The target is a bacterial DUF3024 domain-containing protein.

Target sequence: MRMLNVLKAFQSIVKTYTVELFERETNCKRLKATITFIDGSKLFIKDYNFSSERKYSYHWADRYGKLIIRWDNAPHWHQLTTFPHHKHIGSSERVEPSLEIDLNSVLMFIKRQISD

Starting minibinder sequence: SLELIPKQLMLLDLIDEVLTPLGVNYKIVPGKEKDHFKVTLSFEGESEIYYLWIRDGYAYFGDYVHPVDATDVWIAILKLEAKRLKERAAANQ

Computed backbone of the complex, before any changes:
């Protein structure tokens, strides 16, 4: 995993980070981590790679724990043009297409929001 | 703050980059102390546990101690430990 390169590119908005799990098994790689940003918001990261499929969840919450945006690729929203990729804005019920489909693109999005 | 990007992440990435082509599994979780990791390497039923942490520019990985940025040394150490683990697995077939 290129965790170092990702953090170097976004160092201006990161206050702290933790790695809860970094694992390779025969058919699976797992990363579970948390980033705290300079505005006190947090990104909870689950990025799981199985043989021929990938499952991720990036949960961005404000300093009080309230959901800002959750990006994930659970295959429930077949009508979206970006299926299976989608984002929940403010609540689990508000679902939109997402062009952010990996940690790097999610961090680019967050950086633009924090830098405003 | 991230100019001092945690050299721990560099070592974690190195573990993945060296061991994945060698087919050696790893599991890395937080250790008992702050800023420590428990690193378990495994291959075909054999495993070994190492504690990874960094202090004053040095990385500690099991009984190994070297400057954290001595990348070629860390690559060699990871390859050596992978080889030892594989030899142990072969002996126990």
């Amino acid at each position: 995993m290129r965790m170092l390169n990702v953090l170097k590119a976004f160092q201006s908005i990161v206050k702290t980070y933790t790695v809860e799990l970094f694992e390779r098994e025969t058919n699976c790689k797992r990363l579970k981590a948390t980033i705290t940003f300079i505005d006190g918001s947090k990104l909870f990261i689950k990025d799981y790679n199985f043989s021929s499929e990938r499952k991720y969840s990036y949960h961005w919450a404000d300093r009080y724990g309230k959901l800002i945006i959750r990006w994930d690729n659970a295959p429930h929203w077949h009508q979206l043009t970006t299926f299976p990729h989608h984002k929940h804005i403010g609540s689990s019920e508000r679902v939109e297409p997402s062009l952010e489909i990996d940690l790097n693109s999610v961090l680019m999005f967050i950086k633009r929001q924090i830098s405003d | 703050s991230l100019e001092l990007i945690p050299k721990q992440l560099m070592l974690l990435d190195l573990i993945d980059e060296v061991l994945t082509p060698l087919g050696v599994n790893y599991k890395i979780v937080p250790g008992k102390e702050k800023d420590h990791f428990k690193v378990t390497l495994s291959f075909e039923g054999e495993s070994e546990i190492y504690y990874l942490w960094i202090r004053d520019g040095y990385a500690y990985f099991g009984d190994y101690v070297h400057p954290v940025d001595a990348t070629d040394v860390w690559i060699a150490i990871l390859k050596l430990e992978a080889k030892r683990l594989k030899e142990r697995a072969a002996a126990n077939q």

Every structure and outcome here reflects a computational prediction of the interface, with nothing measured in a lab.

## Round 1: L9K/E17L

Within the binder, the L9K/E17L change sharply decreases predicted affinity. L9, on the binder's first helix, nestles among the target's M3, L4, L7 and Y17, whereas lysine reaches only L4 and L7. Further along that helix, E17L removes a salt bridge to target R2. A charge in a greasy patch and a lost ion pair could both hurt. The starting design remains the incumbent, the best so far.

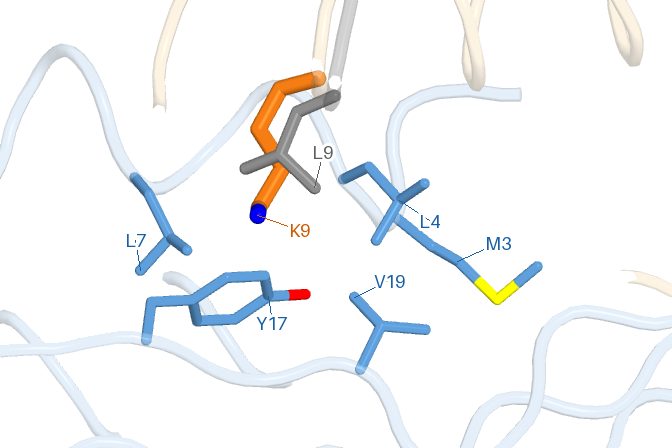
Binder L9K beside target M3, L4, L7, Y17 and V19, with the old side chain gray, the new one orange and target residues blue. Only one of the repeated predictions is pictured each time, with dashes for its possible hydrogen bonds; the text counts only contacts that most of the models share.

## Round 2: D13E/T20W

The model predicts impaired binding for D13E/T20W. Glutamate at binder position 13 keeps the hydrogen bonds to the backbone of target M3 and L4 and adds a salt bridge to R2. The bulky W20 loses threonine's hydrogen bond to target K29, while the binder's V24 and N25 lose theirs to target R24. Tryptophan looks the likelier culprit, though it is not tested alone.

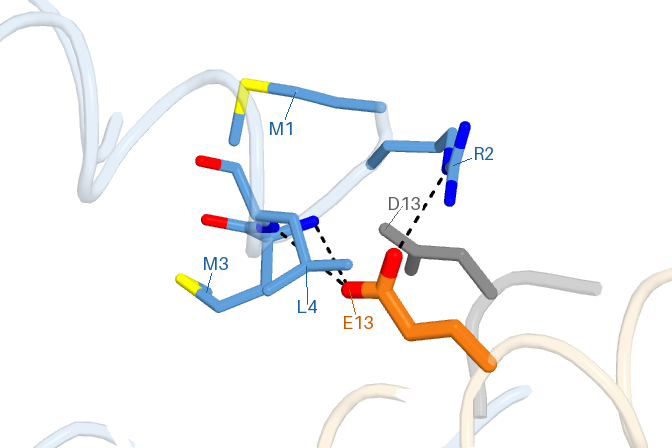
Binder D13E with target M1, R2, M3 and L4.

## Round 3: D16T/I28T

In simulations of the complex, D16T/I28T is predicted to bind less favorably than the incumbent. Both threonines still touch target F22, and position 28, on the binder's first strand, keeps its backbone hydrogen bond to it. Target K29, however, loses its salt bridge with binder D16 and its contact with T20, which may explain the decline.

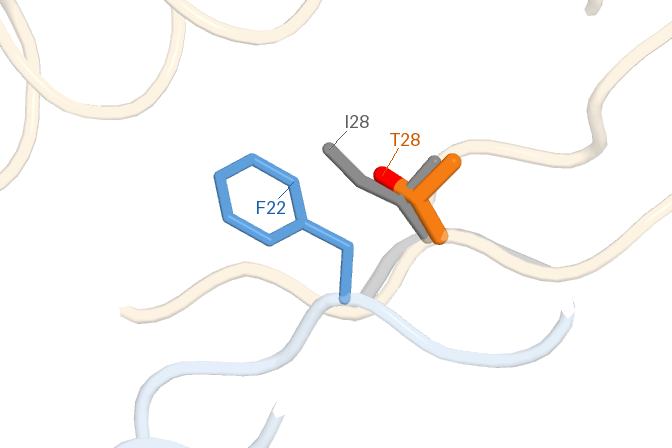
Binder I28T next to target F22.

## Round 4: L12Q/P30W

What L12Q/P30W does is greatly reduce predicted binding. In the incumbent, the helix residue L12 rests against target F22 and the strand residue P30 against target E20. The variant cannot be placed on the target with confidence, so there are no new contacts to explain the loss.

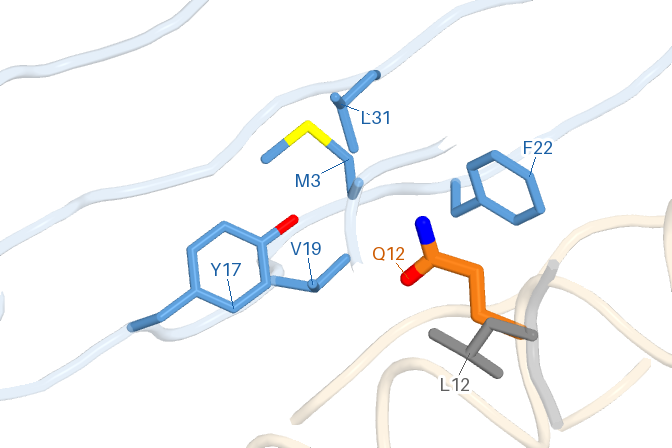
Binder L12Q with target M3, Y17, V19, F22 and L31.

## Round 5: L2E/D13H

For L2E/D13H, computed binding comes out level with the incumbent. Binder L2 only grazes target Q11, so glutamate has little to lose there. Histidine at 13 still leans on target R2 and hydrogen bonds to the L4 backbone, though no longer to M3. Neither mutation is kept.

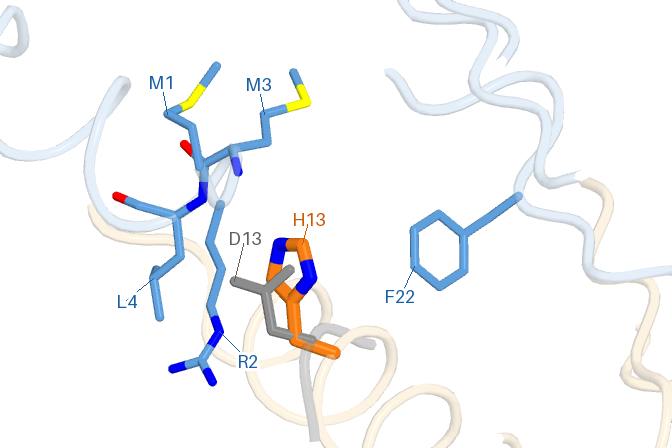
Binder D13H with target M1, R2, M3, L4 and F22.

## Round 6: D16L/E17D

In silico, D16L/E17D is expected to lower affinity. The shorter acid at binder position 17 preserves the salt bridge to target R2. Leucine at 16 touches target R2 and F22 but cannot pair with K29, and binder T20 lets go of that lysine too. The echo of round 3 suggests that D16's charge is useful.

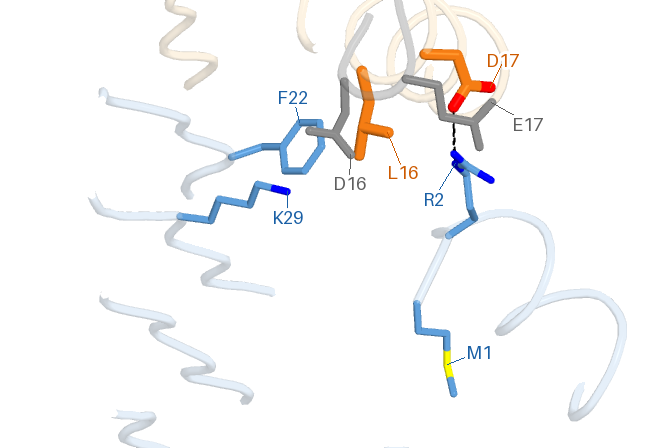
Binder D16L/E17D with target M1, R2, F22 and K29.

## Round 7: Y26F/F43Y

The Y26F/F43Y change increases the binder's predicted affinity. Without its hydroxyl, the ring at 26 still lies along target F22, E23 and R24, and the backbone hydrogen bond to R24 holds. Position 43, on the binder's second strand, has no lasting target contact before or after.

Elsewhere, binder I5 gains contact with target T16, while binder T20 and V24 lose hydrogen bonds. These shifts do not clearly explain the gain. Both mutations carry forward in the new incumbent.

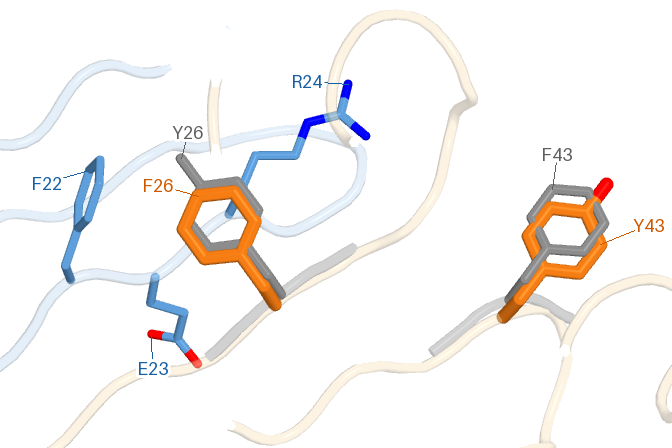
Binder Y26F/F43Y with target F22, E23 and R24.

## Round 8: L9M/I28L

For L9M/I28L, the model predicts weaker binding. Methionine at 9 meets the same target residues as leucine, and position 28 keeps its contact and backbone bond with target F22. Binder M10 does slip off target L4. The contacts explain little here, though the exact shape of these hydrophobic side chains may matter.

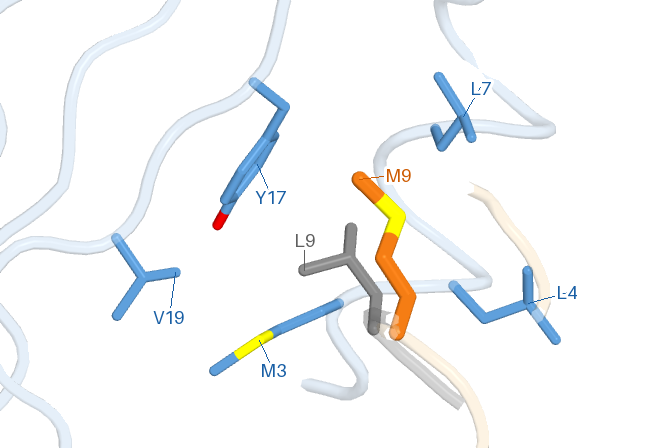
Binder L9M among target M3, L4, L7, Y17 and V19.

## Round 9: N25A/P30R

The simulated N25A/P30R variant is expected to bind about as favorably as the incumbent. Alanine gives up the hydrogen bonds from binder N25 to target R24 and T26. Arginine at 30 reaches target T18, V19 and E20 and, having the backbone NH that proline lacks, can pair with the E20 backbone. Gains and losses along the strand may cancel, and the incumbent stays.

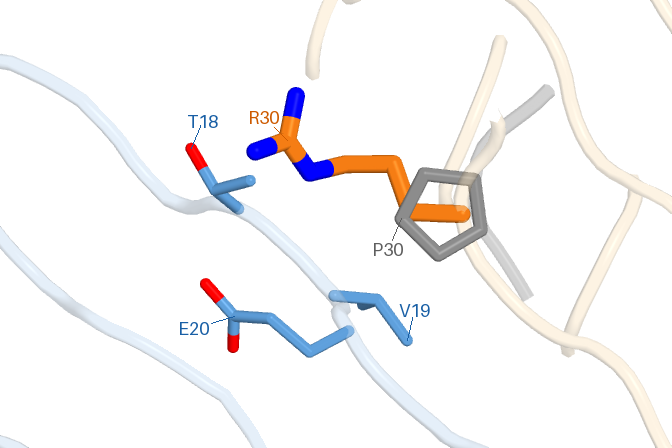
Binder P30R alongside target T18, V19 and E20.

## Round 10: E17W/F26N

Put simply, E17W/F26N cuts predicted binding by a lot. Tryptophan at 17 only brushes target R2, where glutamate makes a salt bridge. Asparagine at 26 keeps the backbone bond to target R24 and still touches F22, but loses the ring's fit against E23 and R24. Either loss could contribute.

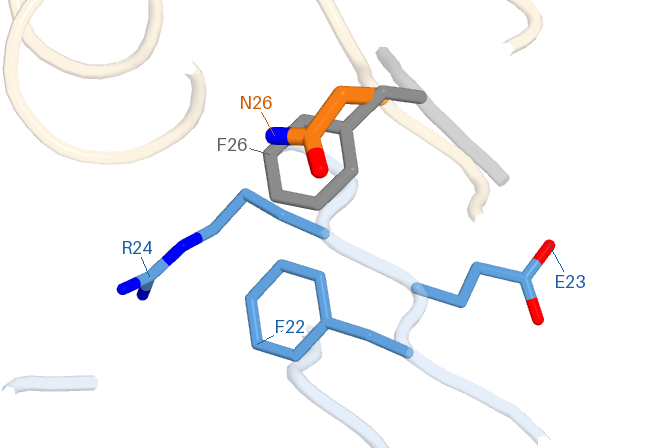
Binder F26N facing target F22, E23 and R24.

## Round 11: F26E/K27M

Computed binding for F26E/K27M shows a large loss relative to the incumbent. Binder E26 gains a salt bridge to target R24 but leaves E23, and methionine at 27 loses lysine's contact with target L21. Binder L12 also comes away from target V19 and F22. New polar contacts apparently cannot make up for the lost packing.

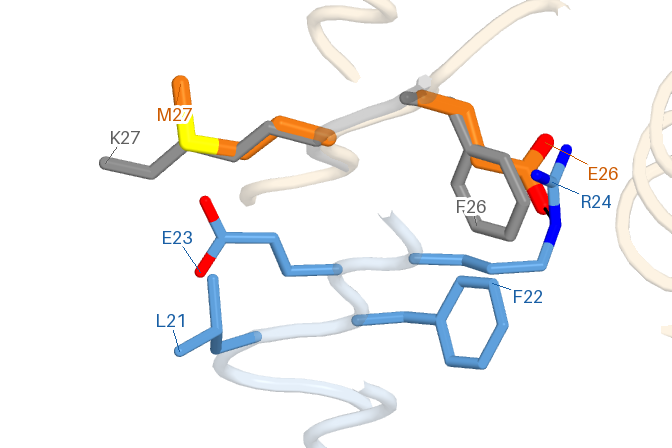
Binder F26E/K27M with target L21, F22, E23 and R24.

## Round 12: D13M/K27D

By the model's prediction, D13M/K27D should lower affinity steeply. Methionine touches target L4 and N5, but cannot reproduce aspartate's salt bridge to R2 or its hydrogen bonds to the M3 and L4 backbone. K27D puts a negative charge beside target E23, where repulsion is likely. The binder also shifts its position on the target.

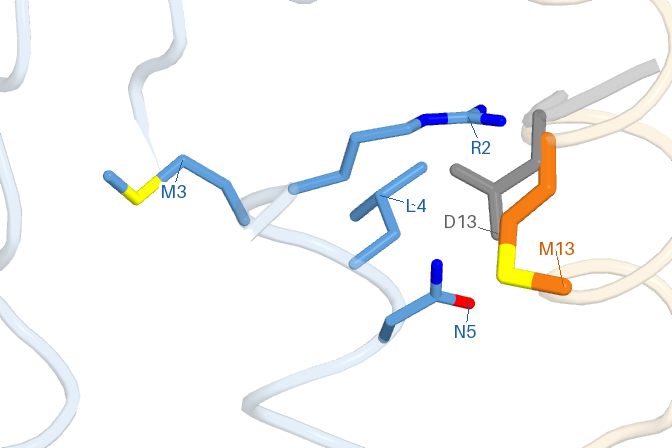
Binder D13M with target R2, M3, L4 and N5.

## Round 13: L12W/P30L

The L12W/P30L change greatly decreases modelled affinity. Tryptophan touches target M3, V19 and F22 just as leucine does, and binder L30 gains a backbone bond to target E20. Meanwhile, the binder's I5 leaves target T16, its F37 leaves V19, and its N25 loses a hydrogen bond to R24. Perhaps the large ring wedges the surfaces apart.

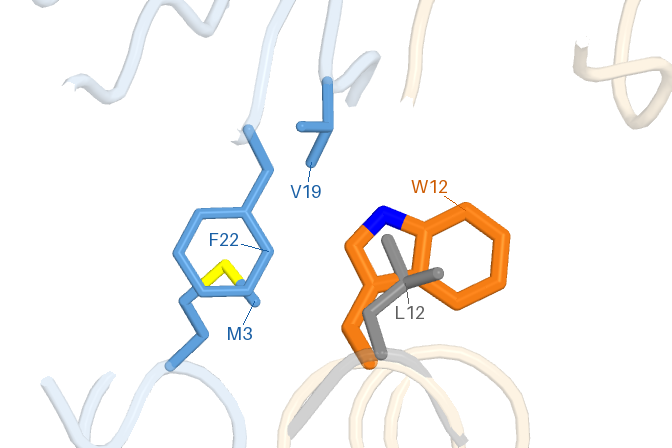
Binder L12W against target M3, V19 and F22.

## Round 14: P6M/K79R

The model predicts improved binding for P6M/K79R. Proline, early in the binder's first helix, touches only target L7, while methionine stretches across L4, L7, K8 and Q11 on the target's helix. Position 79, on the binder's second helix, makes no stable target contact either way. The broader coverage is the more plausible cause, although neither mutation is tested alone. Both join the incumbent.

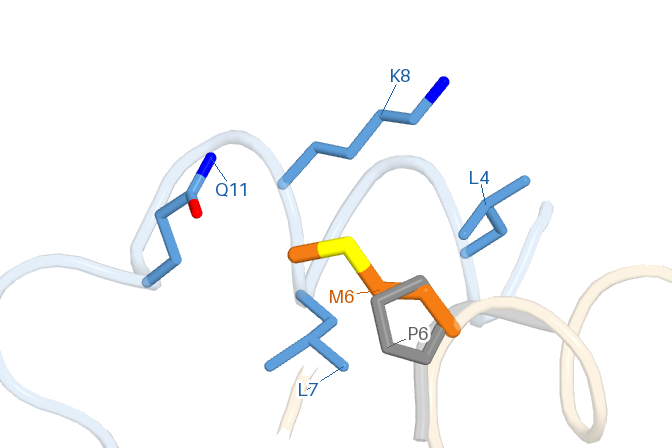
Binder P6M with target L4, L7, K8 and Q11.

## Round 15: D13Q/G23E

In simulations, D13Q/G23E is predicted to bind about as well as the incumbent, which stays. Glutamine loses the salt bridge to target R2 but keeps the hydrogen bonds to the M3 and L4 backbone, hinting that these matter more than charge at binder position 13. In the binder's loop, E23 uses its backbone to hydrogen bond with target R24.

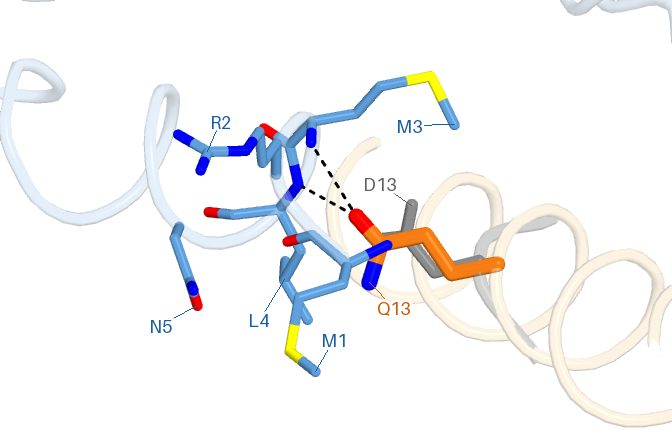
Binder D13Q with target M1, R2, M3, L4 and N5.

## Round 16: M10Q/V24Q

What M10Q/V24Q does, basically, is leave predicted binding as it was. Glutamine at 10 touches target L4 as methionine does, suggesting that this spot need not be hydrophobic. The binder's loop residues G23 and Q24 add backbone hydrogen bonds to target R24 without a net benefit. Neither mutation carries forward.

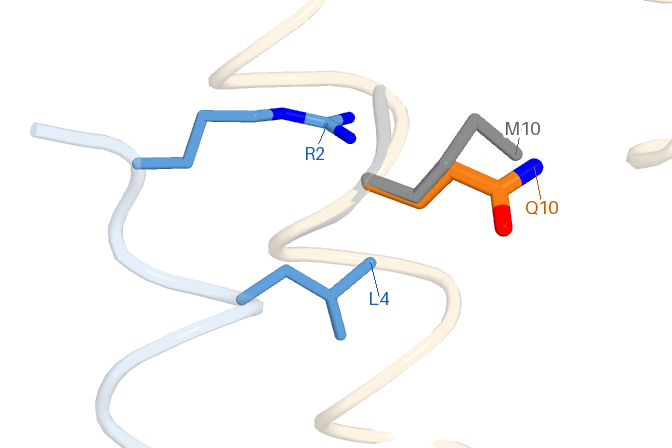
Binder M10Q near target R2 and L4.

## Round 17: D16T/F26A

For D16T/F26A, computed binding falls far below the incumbent's. Alanine keeps the backbone bond to target R24 but loses all the ring's packing, and neighboring binder N25 loses its hydrogen bonds. D16T again removes the salt bridge to target K29. The drop is larger than with D16T in round 3, which points toward the missing ring, though the backgrounds differ.

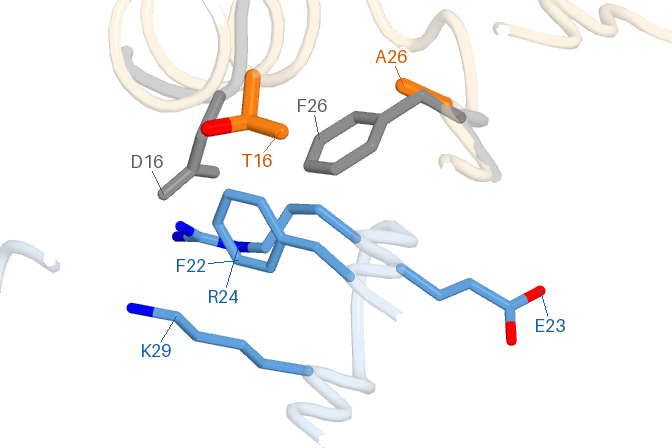
Binder D16T/F26A with target F22, E23, R24 and K29.

## Round 18: N25K/I28Y

In silico, N25K/I28Y is expected to weaken affinity. Lysine at 25 hydrogen bonds to target T26 but abandons R24, possibly because the like charges repel. Tyrosine at 28 keeps the backbone bond to target F22 and also reaches V19, yet it may be too bulky for the space isoleucine fills.

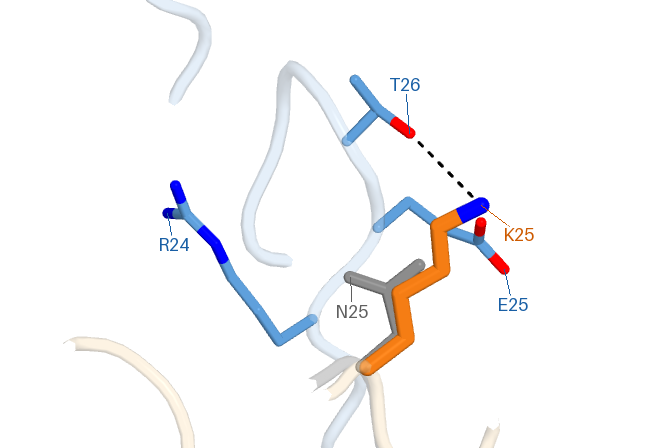
Binder N25K beside target R24, E25 and T26.

## Round 19: M10E/N25Y

The M10E/N25Y change leaves predicted affinity essentially unaltered. Glutamate at 10 still touches target L4. Tyrosine at 25 loses asparagine's hydrogen bond to target R24 but lies across R24, E25 and T26, bonding to the last. Both positions seem tolerant, and the incumbent stands.

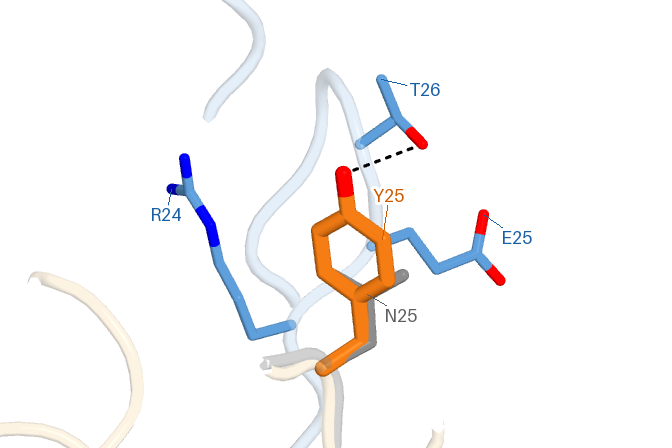
Binder N25Y beside target R24, E25 and T26.

## What this target wants

The best design is the round 14 incumbent, which carries P6M/Y26F/F43Y/K79R. It is predicted to bind far better than the start, with a confidently modelled interface.

Final sequence: SLELIMKQLMLLDLIDEVLTPLGVNFKIVPGKEKDHFKVTLSYEGESEIYYLWIRDGYAYFGDYVHPVDATDVWIAILRLEAKRLKERAAANQ

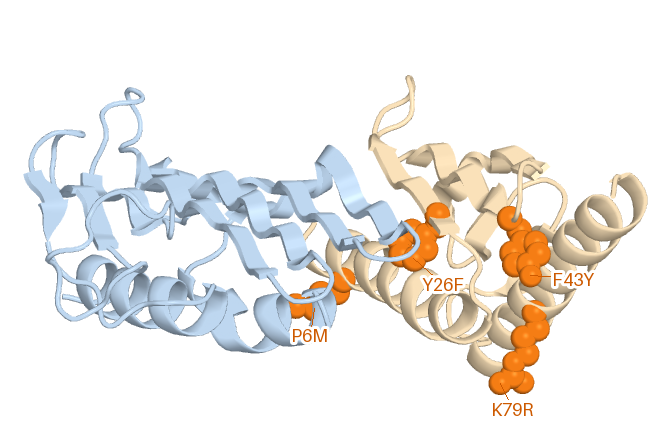
The final complex, with the target pale blue, the binder pale orange and the P6M/Y26F/F43Y/K79R side chains as orange spheres.

The predictions favor a binder helix that covers the target's hydrophobic M3, L4, L7, Y17, V19 and F22. The best combination seen has methionine at binder position 6 and leucines at 9 and 12. Polar groups flank this patch: a hydrogen bond acceptor at 13 for the backbone at the start of the target's helix, and acids at 16 and 17 for target K29 and R2.

They also favor a binder strand paired with the backbone of target F22 and R24, carrying phenylalanine at 26, lysine at 27 beside target E23, and isoleucine at 28. Every variant lacking an aromatic ring at 26 fares far worse, even with its backbone bond intact. Binder positions 2, 10 and 23 to 25 look more forgiving.

Because the mutations come in pairs, these preferences are inferences. With that caveat, the predictions argue against a charge at binder position 9, a polar or oversized residue at 12, a nonpolar one at 13, removing the acids at 16 and 17, losing the ring at 26, or adding an acid at 27.